Minibinder edits against a Microbacteriaceae site-specific integrase

The target is a site-specific integrase from Microbacteriaceae, possibly one domain of it: MRFDEEEAYVPQMNAAYWSHIGDFVRAAVVDAAPGTVYSERELYAAATPLTLWAWQTAAMPLERDVIFAVRTIERFTAVGLSHYGSKASRNTLRSRLLRISEALLDAEAPPVLRPLGGSDPSAPYTARDVVTLKSWAIAQTTAERRSNAESLLALGLGAGLAGREIVNLTIGDIRADHDGVLITVRGERARVVPVLREWERALAERVDGCQDETWAFREQHAGANRNLITDFVSRAEGKIRLQARRMHSTWIVQHLEAGTPLVPLMRAAGLQSPEALDRFLRFVREPDATYFRNALRDAVAIPR

The starting design is a 67-residue minibinder: MSEEIEMYIMILQFMLDLFKEEKKEFIKEAGDLNDPEVQEELEELDEIIKFLEEQIEKLKKEKEEEQ

Co-folded model of the target and the binder:
Amino acid sequence: MRFDEEEAYVPQMNAAYWSHIGDFVRAAVVDAAPGTVYSERELYAAATPLTLWAWQTAAMPLERDVIFAVRTIERFTAVGLSHYGSKASRNTLRSRLLRISEALLDAEAPPVLRPLGGSDPSAPYTARDVVTLKSWAIAQTTAERRSNAESLLALGLGAGLAGREIVNLTIGDIRADHDGVLITVRGERARVVPVLREWERALAERVDGCQDETWAFREQHAGANRNLITDFVSRAEGKIRLQARRMHSTWIVQHLEAGTPLVPLMRAAGLQSPEALDRFLRFVREPDATYFRNALRDAVAIPR
Amino acid sequence: MSEEIEMYIMILQFMLDLFKEEKKEFIKEAGDLNDPEVQEELEELDEIIKFLEEQIEKLKKEKEEEQ
């Protein structure tokens, strides 16, 4: 995101309205940007309609602590837009506005907010969800389907691979030895990923006695394509919503909560910058005060 | 009255632009568009976009009827 004049946002709206609110919105966007994962355009697209509604319809003063107050945001998305936006669109906008509010107001964590509806496909699986996924994998009716289901979970939850990466992986890309399991991911985000210990056995069993050129997931497919995962899940025993994106989020959040060092995590995830992790931070459970204090007291310099 | 309708048309246009941009970025990052996971996300975004377009058109007709 850029703040210089080459990248300045110019909205497509009535110029009279923009003349009244534009300086306020610009200042808010500039100040919020470092504290959010959103682009400048995404910030304008959320902050501008909130500000316009609050100022014009709700007759609120252009004051940051009024416009971006949690109460104002809830009123706008739940009441102001009740006839015009779908529940999903209002919930997405609400989430973005709450992140902007948090960044601008330097507030303590916002009050627990009642969602308009659960529709976040990027949320990590809970521990209960993971148990359900493991049970689903075991319940498949053939050994082949059980092996594929277990491999799918191990690659997603154990190594954080995206759906495209899972379907393009061969047995030769998986190395199992006495030190664990390593995944070599090829292509645009080429990297080596050590598998979480919990998931090593499923992958070690998957590769045992198999030829290197065989696909790791669904060995008989005619060519890698992203439909392979959803097609597999749709034909599997038991109704389940398995999504590679959610498995990836679960893996990231698990590492963040475990305190995995940032640089190794970024390398394993194929990320170029810590900013790419921002969208996952909202899912990281806040440590208790004792854990927080001890973590900061106990940091020890690594010998050179 | 006409000003209120005009204001909501503008608000909904910003929301529409927000979700159109989100769709563009998602397609750019997704790679293979035949992935059912990608298709599910695209369908949700398209439903939102279509709903917003319909609401904008409805408001534009209401504005014309007040004229």

The site centres on a largely nonpolar surface formed by target Pro49, Leu52, Trp53, Phe76, Leu81 and Leu93, bordered by the target loop from Pro11 to Asn14. The binder's first helix lies along this surface. Its second helix covers the target stretch from Tyr84 to Ser89 and reaches Arg245. All structures and effects of edits are computed by a model, not measured. Each candidate edits the incumbent, the best binder design so far.

Phe14Val+Leu18Met improves predicted binding and becomes the incumbent. Binder Val14 keeps the phenylalanine's contacts with target Thr48 and Pro49 but gives up Pro11 and Met13, while binder Met18 rests on target Ala45 as the leucine does. Binder Gln13 now meets target Gln12, and binder Glu40 and Glu44 form salt bridges with target Arg164 and Arg226, respectively. A smaller residue beside the loop may let the helix settle better, though the two edits are not separated here.

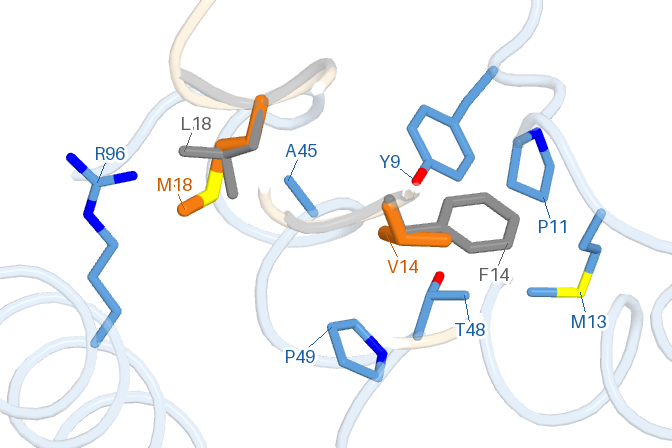
Phe14Val+Leu18Met near target Pro11, Met13, Ala45, Thr48 and Pro49, with the old binder laid onto the new pose, old side chains gray, new ones orange and target residues blue. The close-ups each come from a single predicted structure, whose polar contacts are dashed; the text counts only contacts that most of the models share.

Phe26His+Glu29Asp+Gln55Phe is far less likely to bind, by the model, and is dropped. In the incumbent, binder Phe26, Glu29 and Gln55 touch target Arg245, Pro121 and Tyr84, respectively. The model cannot place the candidate reliably, so there are no new contacts to interpret.

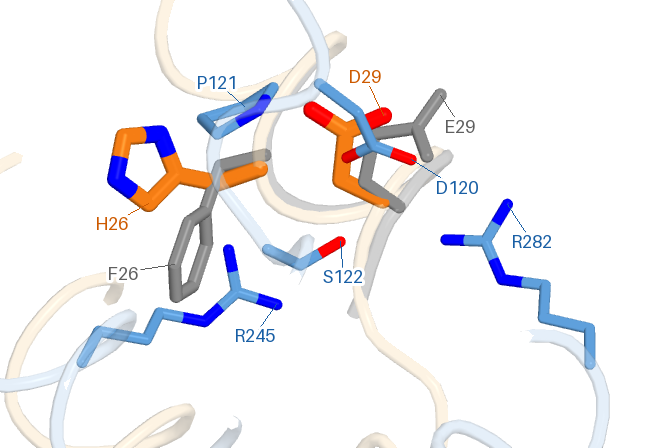
Phe26His+Glu29Asp laid onto the earlier design's pose, near target Asp120, Pro121 and Arg245.

Met7Val is predicted to bind much more tightly and is carried forward. The methionine lies against target Leu52, Trp53, Gln56 and Thr57. Valine keeps Leu52 and Gln56, leaves the others and picks up target Tyr17. This lone edit accounts for the gain, perhaps because a compact nonpolar side chain fits here with less crowding and has less flexibility to lose.

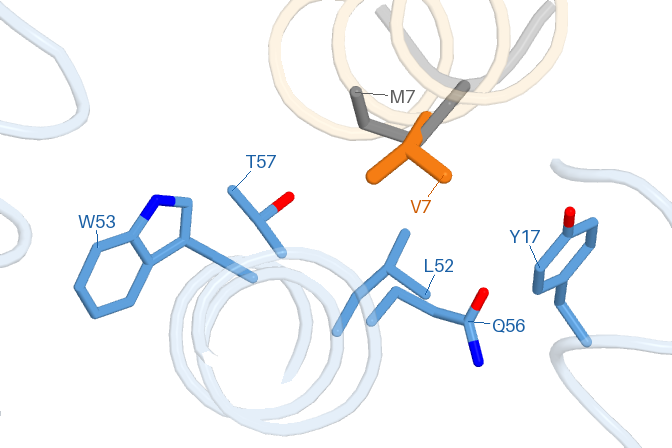
Met7Val among target Tyr17, Leu52, Trp53, Gln56 and Thr57.

Met10Asn+Glu41Asp is superior by the score and takes over as incumbent. Binder Asn10 stays against target Met13 and Tyr17, loses Leu52 and forms a hydrogen bond to the backbone of target Asn14. An amide plausibly suits a loop with backbone groups available for pairing. Binder Asp41 retains the salt bridge to target Arg245 and adds one to Arg226, and binder Met15 gains target Pro49. Either edit could be responsible.

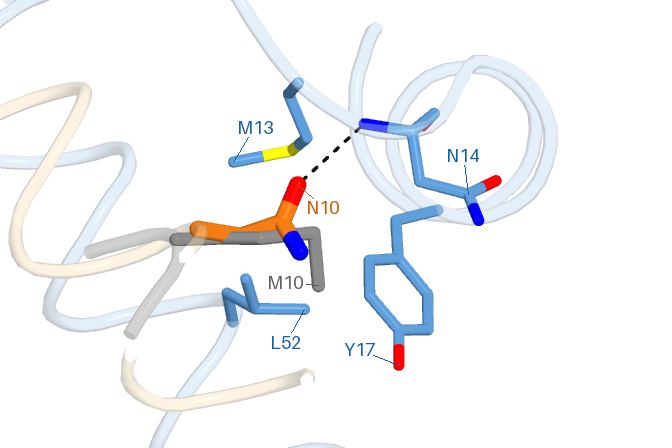
Met10Asn beside target Met13, Asn14, Tyr17 and Leu52.

With Asn10Met+Val14Phe+Met18Leu, predicted binding is greatly reduced, and the incumbent stands. These restored starting residues reach more of the target: Met10 adds Leu52, Phe14 adds Pro11 and Met13, and Leu18 adds Ala46 and Arg96. However, the hydrogen bond to the target Asn14 backbone disappears, and binder Ile11 and Met15 lose target Leu52 and Pro49, respectively. Bulk near the loop may disturb neighbouring packing.

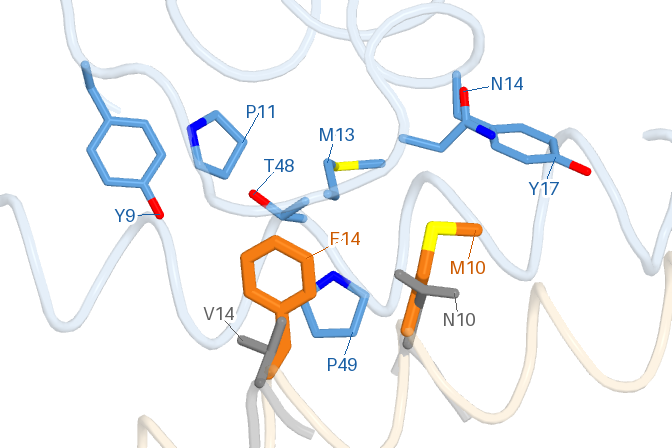
Asn10Met+Val14Phe with target Pro11, Met13, Asn14, Tyr17, Thr48 and Pro49.

Gln13Thr+Glu43Gln leaves predicted binding about unchanged and is not kept. Binder Thr13 still touches target Gln12 but lacks the glutamine's hydrogen bond to it, suggesting that this bond matters little. Binder position 43 has no stable partner in either form.

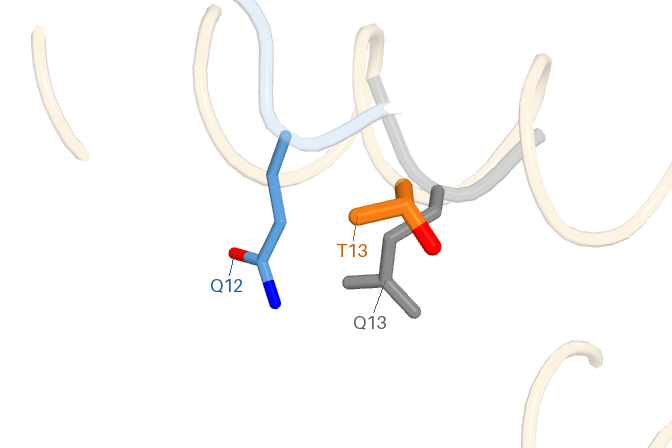
Gln13Thr next to target Gln12.

Tyr8His+Glu29Ile is expected to hurt and is set aside. Binder Tyr8 nestles among target Trp53, Gly80 and Tyr84, hydrogen bonding to Trp53 and the Gly80 backbone. The shorter histidine keeps only Tyr84. Binder Ile29 removes a negative charge from beside target Asp120, but loses packing with Asp120 and Pro121 and only grazes target Arg279. The missing tyrosine contacts are a likely cause, although they are not isolated.

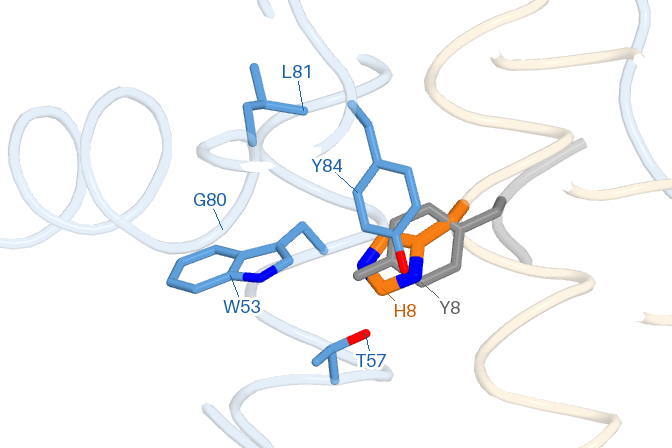
Tyr8His with target Trp53, Gly80 and Tyr84.

Val14Ile is predicted to bind more weakly, so valine stays. Isoleucine keeps target Thr48 and Pro49 and extends to Pro11, Met13 and Ala45. Meanwhile binder Gln13 loses its packing against target Gln12, and binder Met15 loses target Pro49. The same losses accompany the return of Phe14, which suggests that even one extra carbon here can displace the neighbours.

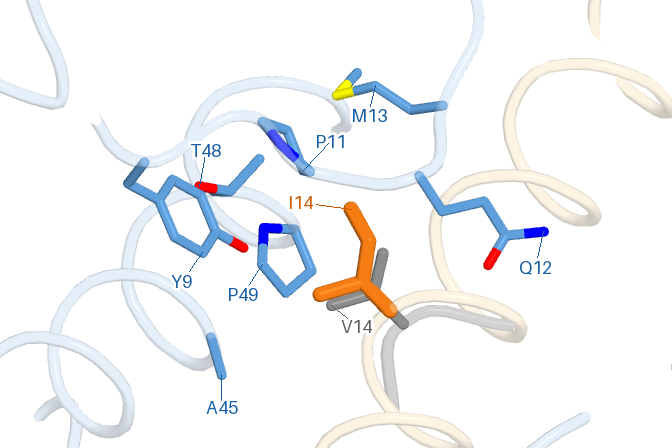
Val14Ile among target Pro11, Met13, Ala45, Thr48 and Pro49.

Gln13Ser+Glu22Asp is roughly level by the score, and the incumbent remains. Binder Ser13 hardly reaches target Gln12 and loses the hydrogen bond. Binder Asp22 keeps the salt bridge to target Arg96 and adds one to Arg41, while staying near the like-charged Glu42. Salt bridges to target Arg226 and Arg279 are lost elsewhere, so gains and losses may cancel.

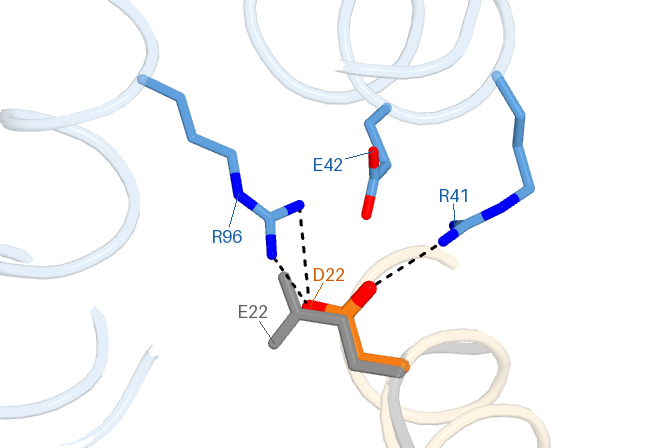
Glu22Asp near target Arg41, Glu42 and Arg96, with the old binder laid onto the new pose.

Tyr8Gly+Glu37Asp is inferior by the score and is discarded. Glycine retains none of the tyrosine's contacts with target Trp53, Gly80 and Tyr84, and it generally destabilizes helices. Binder Glu37 touches target Ala162 and hydrogen bonds to the Gly163 backbone, whereas the shorter aspartate only brushes Ala162. Both edits remove interactions, and both may contribute.

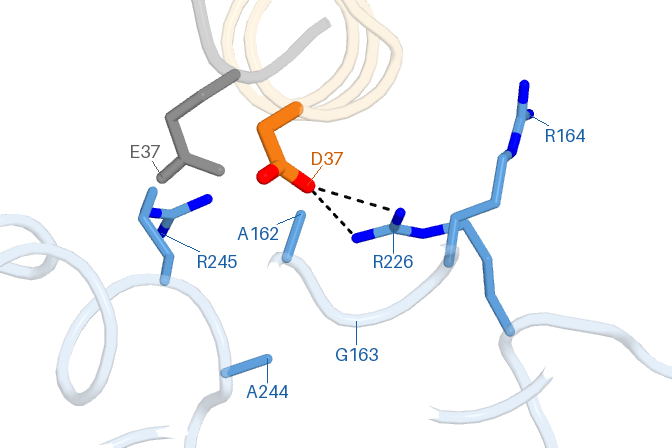
Glu37Asp near target Ala162, Gly163, Arg164 and Arg245.

Glu4Gln+Glu22Asp+Glu43Gln is expected to help, and all three edits pass into the incumbent. Binder positions 4 and 43 have no persistent target contact before or after. Binder Asp22, like the glutamate, pairs with target Arg96 close to Glu42. Elsewhere binder Met18 gains target Leu93, while binder Glu29 loses target Pro121 and binder Glu44 loses its bridge to target Arg226. These contacts do not clearly explain the result. Glu22Asp and Glu43Gln each appear in earlier neutral candidates, but with other partners, so Glu4Gln cannot take sole credit.

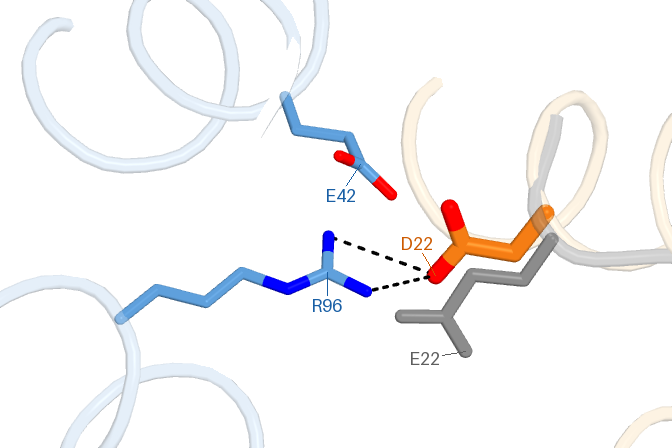
Glu22Asp with target Glu42 and Arg96.

Predicted binding is essentially unchanged by Phe51Gln+Gln55Phe, which is not adopted. Binder Phe51 covers target Gly85 and Ser86, while its replacement only skims Ser86. Binder Phe55 lies against target Tyr84 as the glutamine does, and binder Tyr8 loses its packing with target Trp53. This region may be tolerant, or the edits may offset each other.

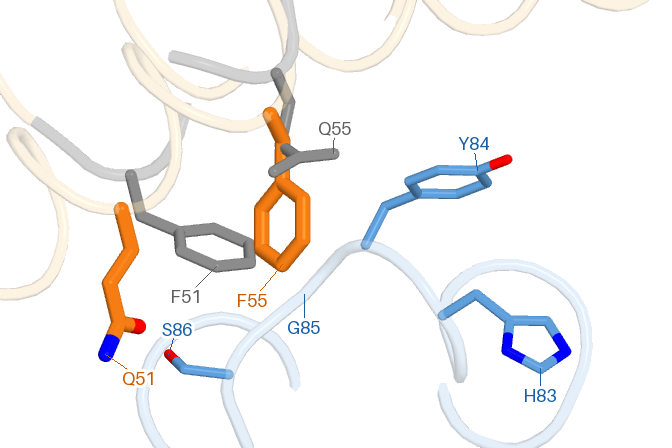
Phe51Gln+Gln55Phe along target His83, Tyr84, Gly85 and Ser86.

Asn10Met+Gln13Glu+Asp41Glu is less likely to bind, by the model, and the incumbent holds. Binder Met10 again trades the hydrogen bond to the target Asn14 backbone for contact with Leu52. Binder Glu13 has only a glancing contact with target Gln12. Binder Glu41 forms a salt bridge with target Arg226, where the incumbent's Asp41 now has no steady partner. The result fits a preference for asparagine at position 10 without proving it.

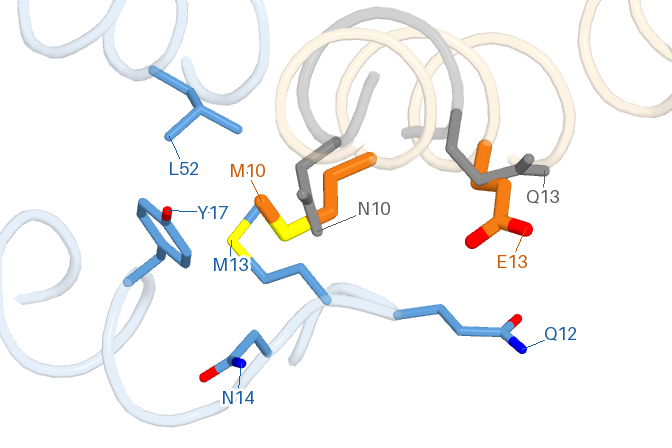
Asn10Met+Gln13Glu beside target Gln12, Met13, Asn14, Tyr17 and Leu52.

Met15Ala+Leu59Met is predicted to bind far more weakly and is rejected. Binder Met15 reaches target Pro49, Leu81 and Leu93, and alanine holds none of them. Binder position 59 touches target Tyr84 either way, although binder Gln55 loses that contact. An unfilled hydrophobic space at position 15 is the likeliest explanation, but a contribution from Leu59Met cannot be excluded.

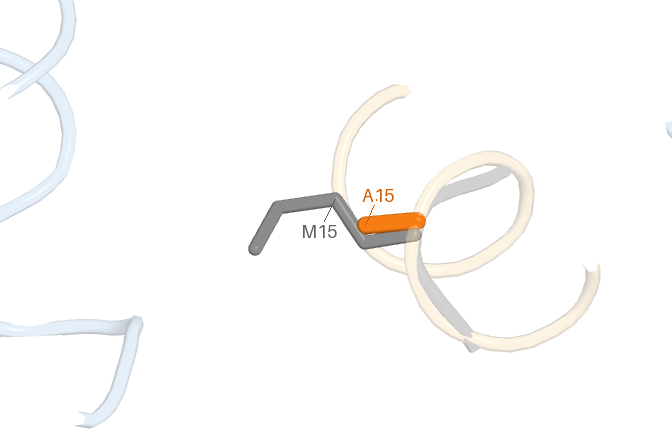
Met15Ala with the old binder laid onto the new pose and no target residue close enough to draw.

The best design overall carries Glu4Gln+Met7Val+Met10Asn+Phe14Val+Leu18Met+Glu22Asp+Glu41Asp+Glu43Gln. It is far superior to the start by the score, and its interface is predicted with confidence. Its sequence is: MSEQIEVYINILQVMLDMFKEDKKEFIKEAGDLNDPEVQEDLQELDEIIKFLEEQIEKLKKEKEEEQ

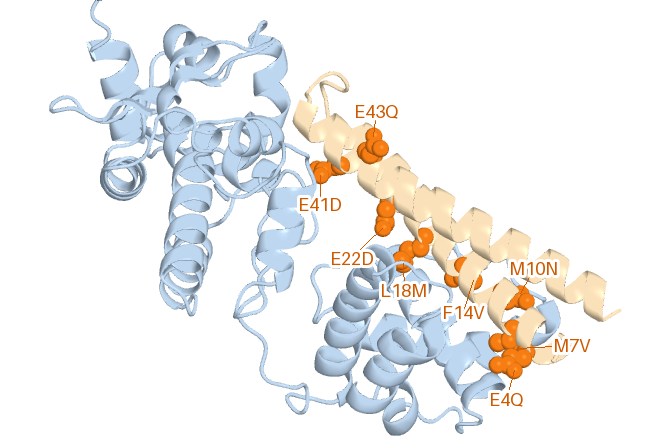
The whole final complex, with the target pale blue, the binder pale orange and side chains that differ from the start shown as orange spheres.

Against this target, the predictions favor a first helix with closely fitted side chains. Binder Ile11, Met15 and Met18 cover the nonpolar surface, and Tyr8 supplies both an aromatic ring and hydrogen bonds at target Trp53 and Gly80. The clearest evidence, from single edits, favors valine over methionine at binder position 7 and over isoleucine at 14. Combined edits point to tyrosine at 8, a long hydrophobic side chain at 15, and asparagine at 10 to pair with the target loop's backbone.

Around this core, either acidic residue at binder position 22 pairs with target Arg96, and binder Glu37 reaches target Ala162 more fully than aspartate does. Binder positions 13, 51 and 55 appear more tolerant, at least in some combinations. The predictions argue against adding bulk at binder positions 7, 10 and 14, even when it touches more of the target, and against trimming Tyr8 or Met15.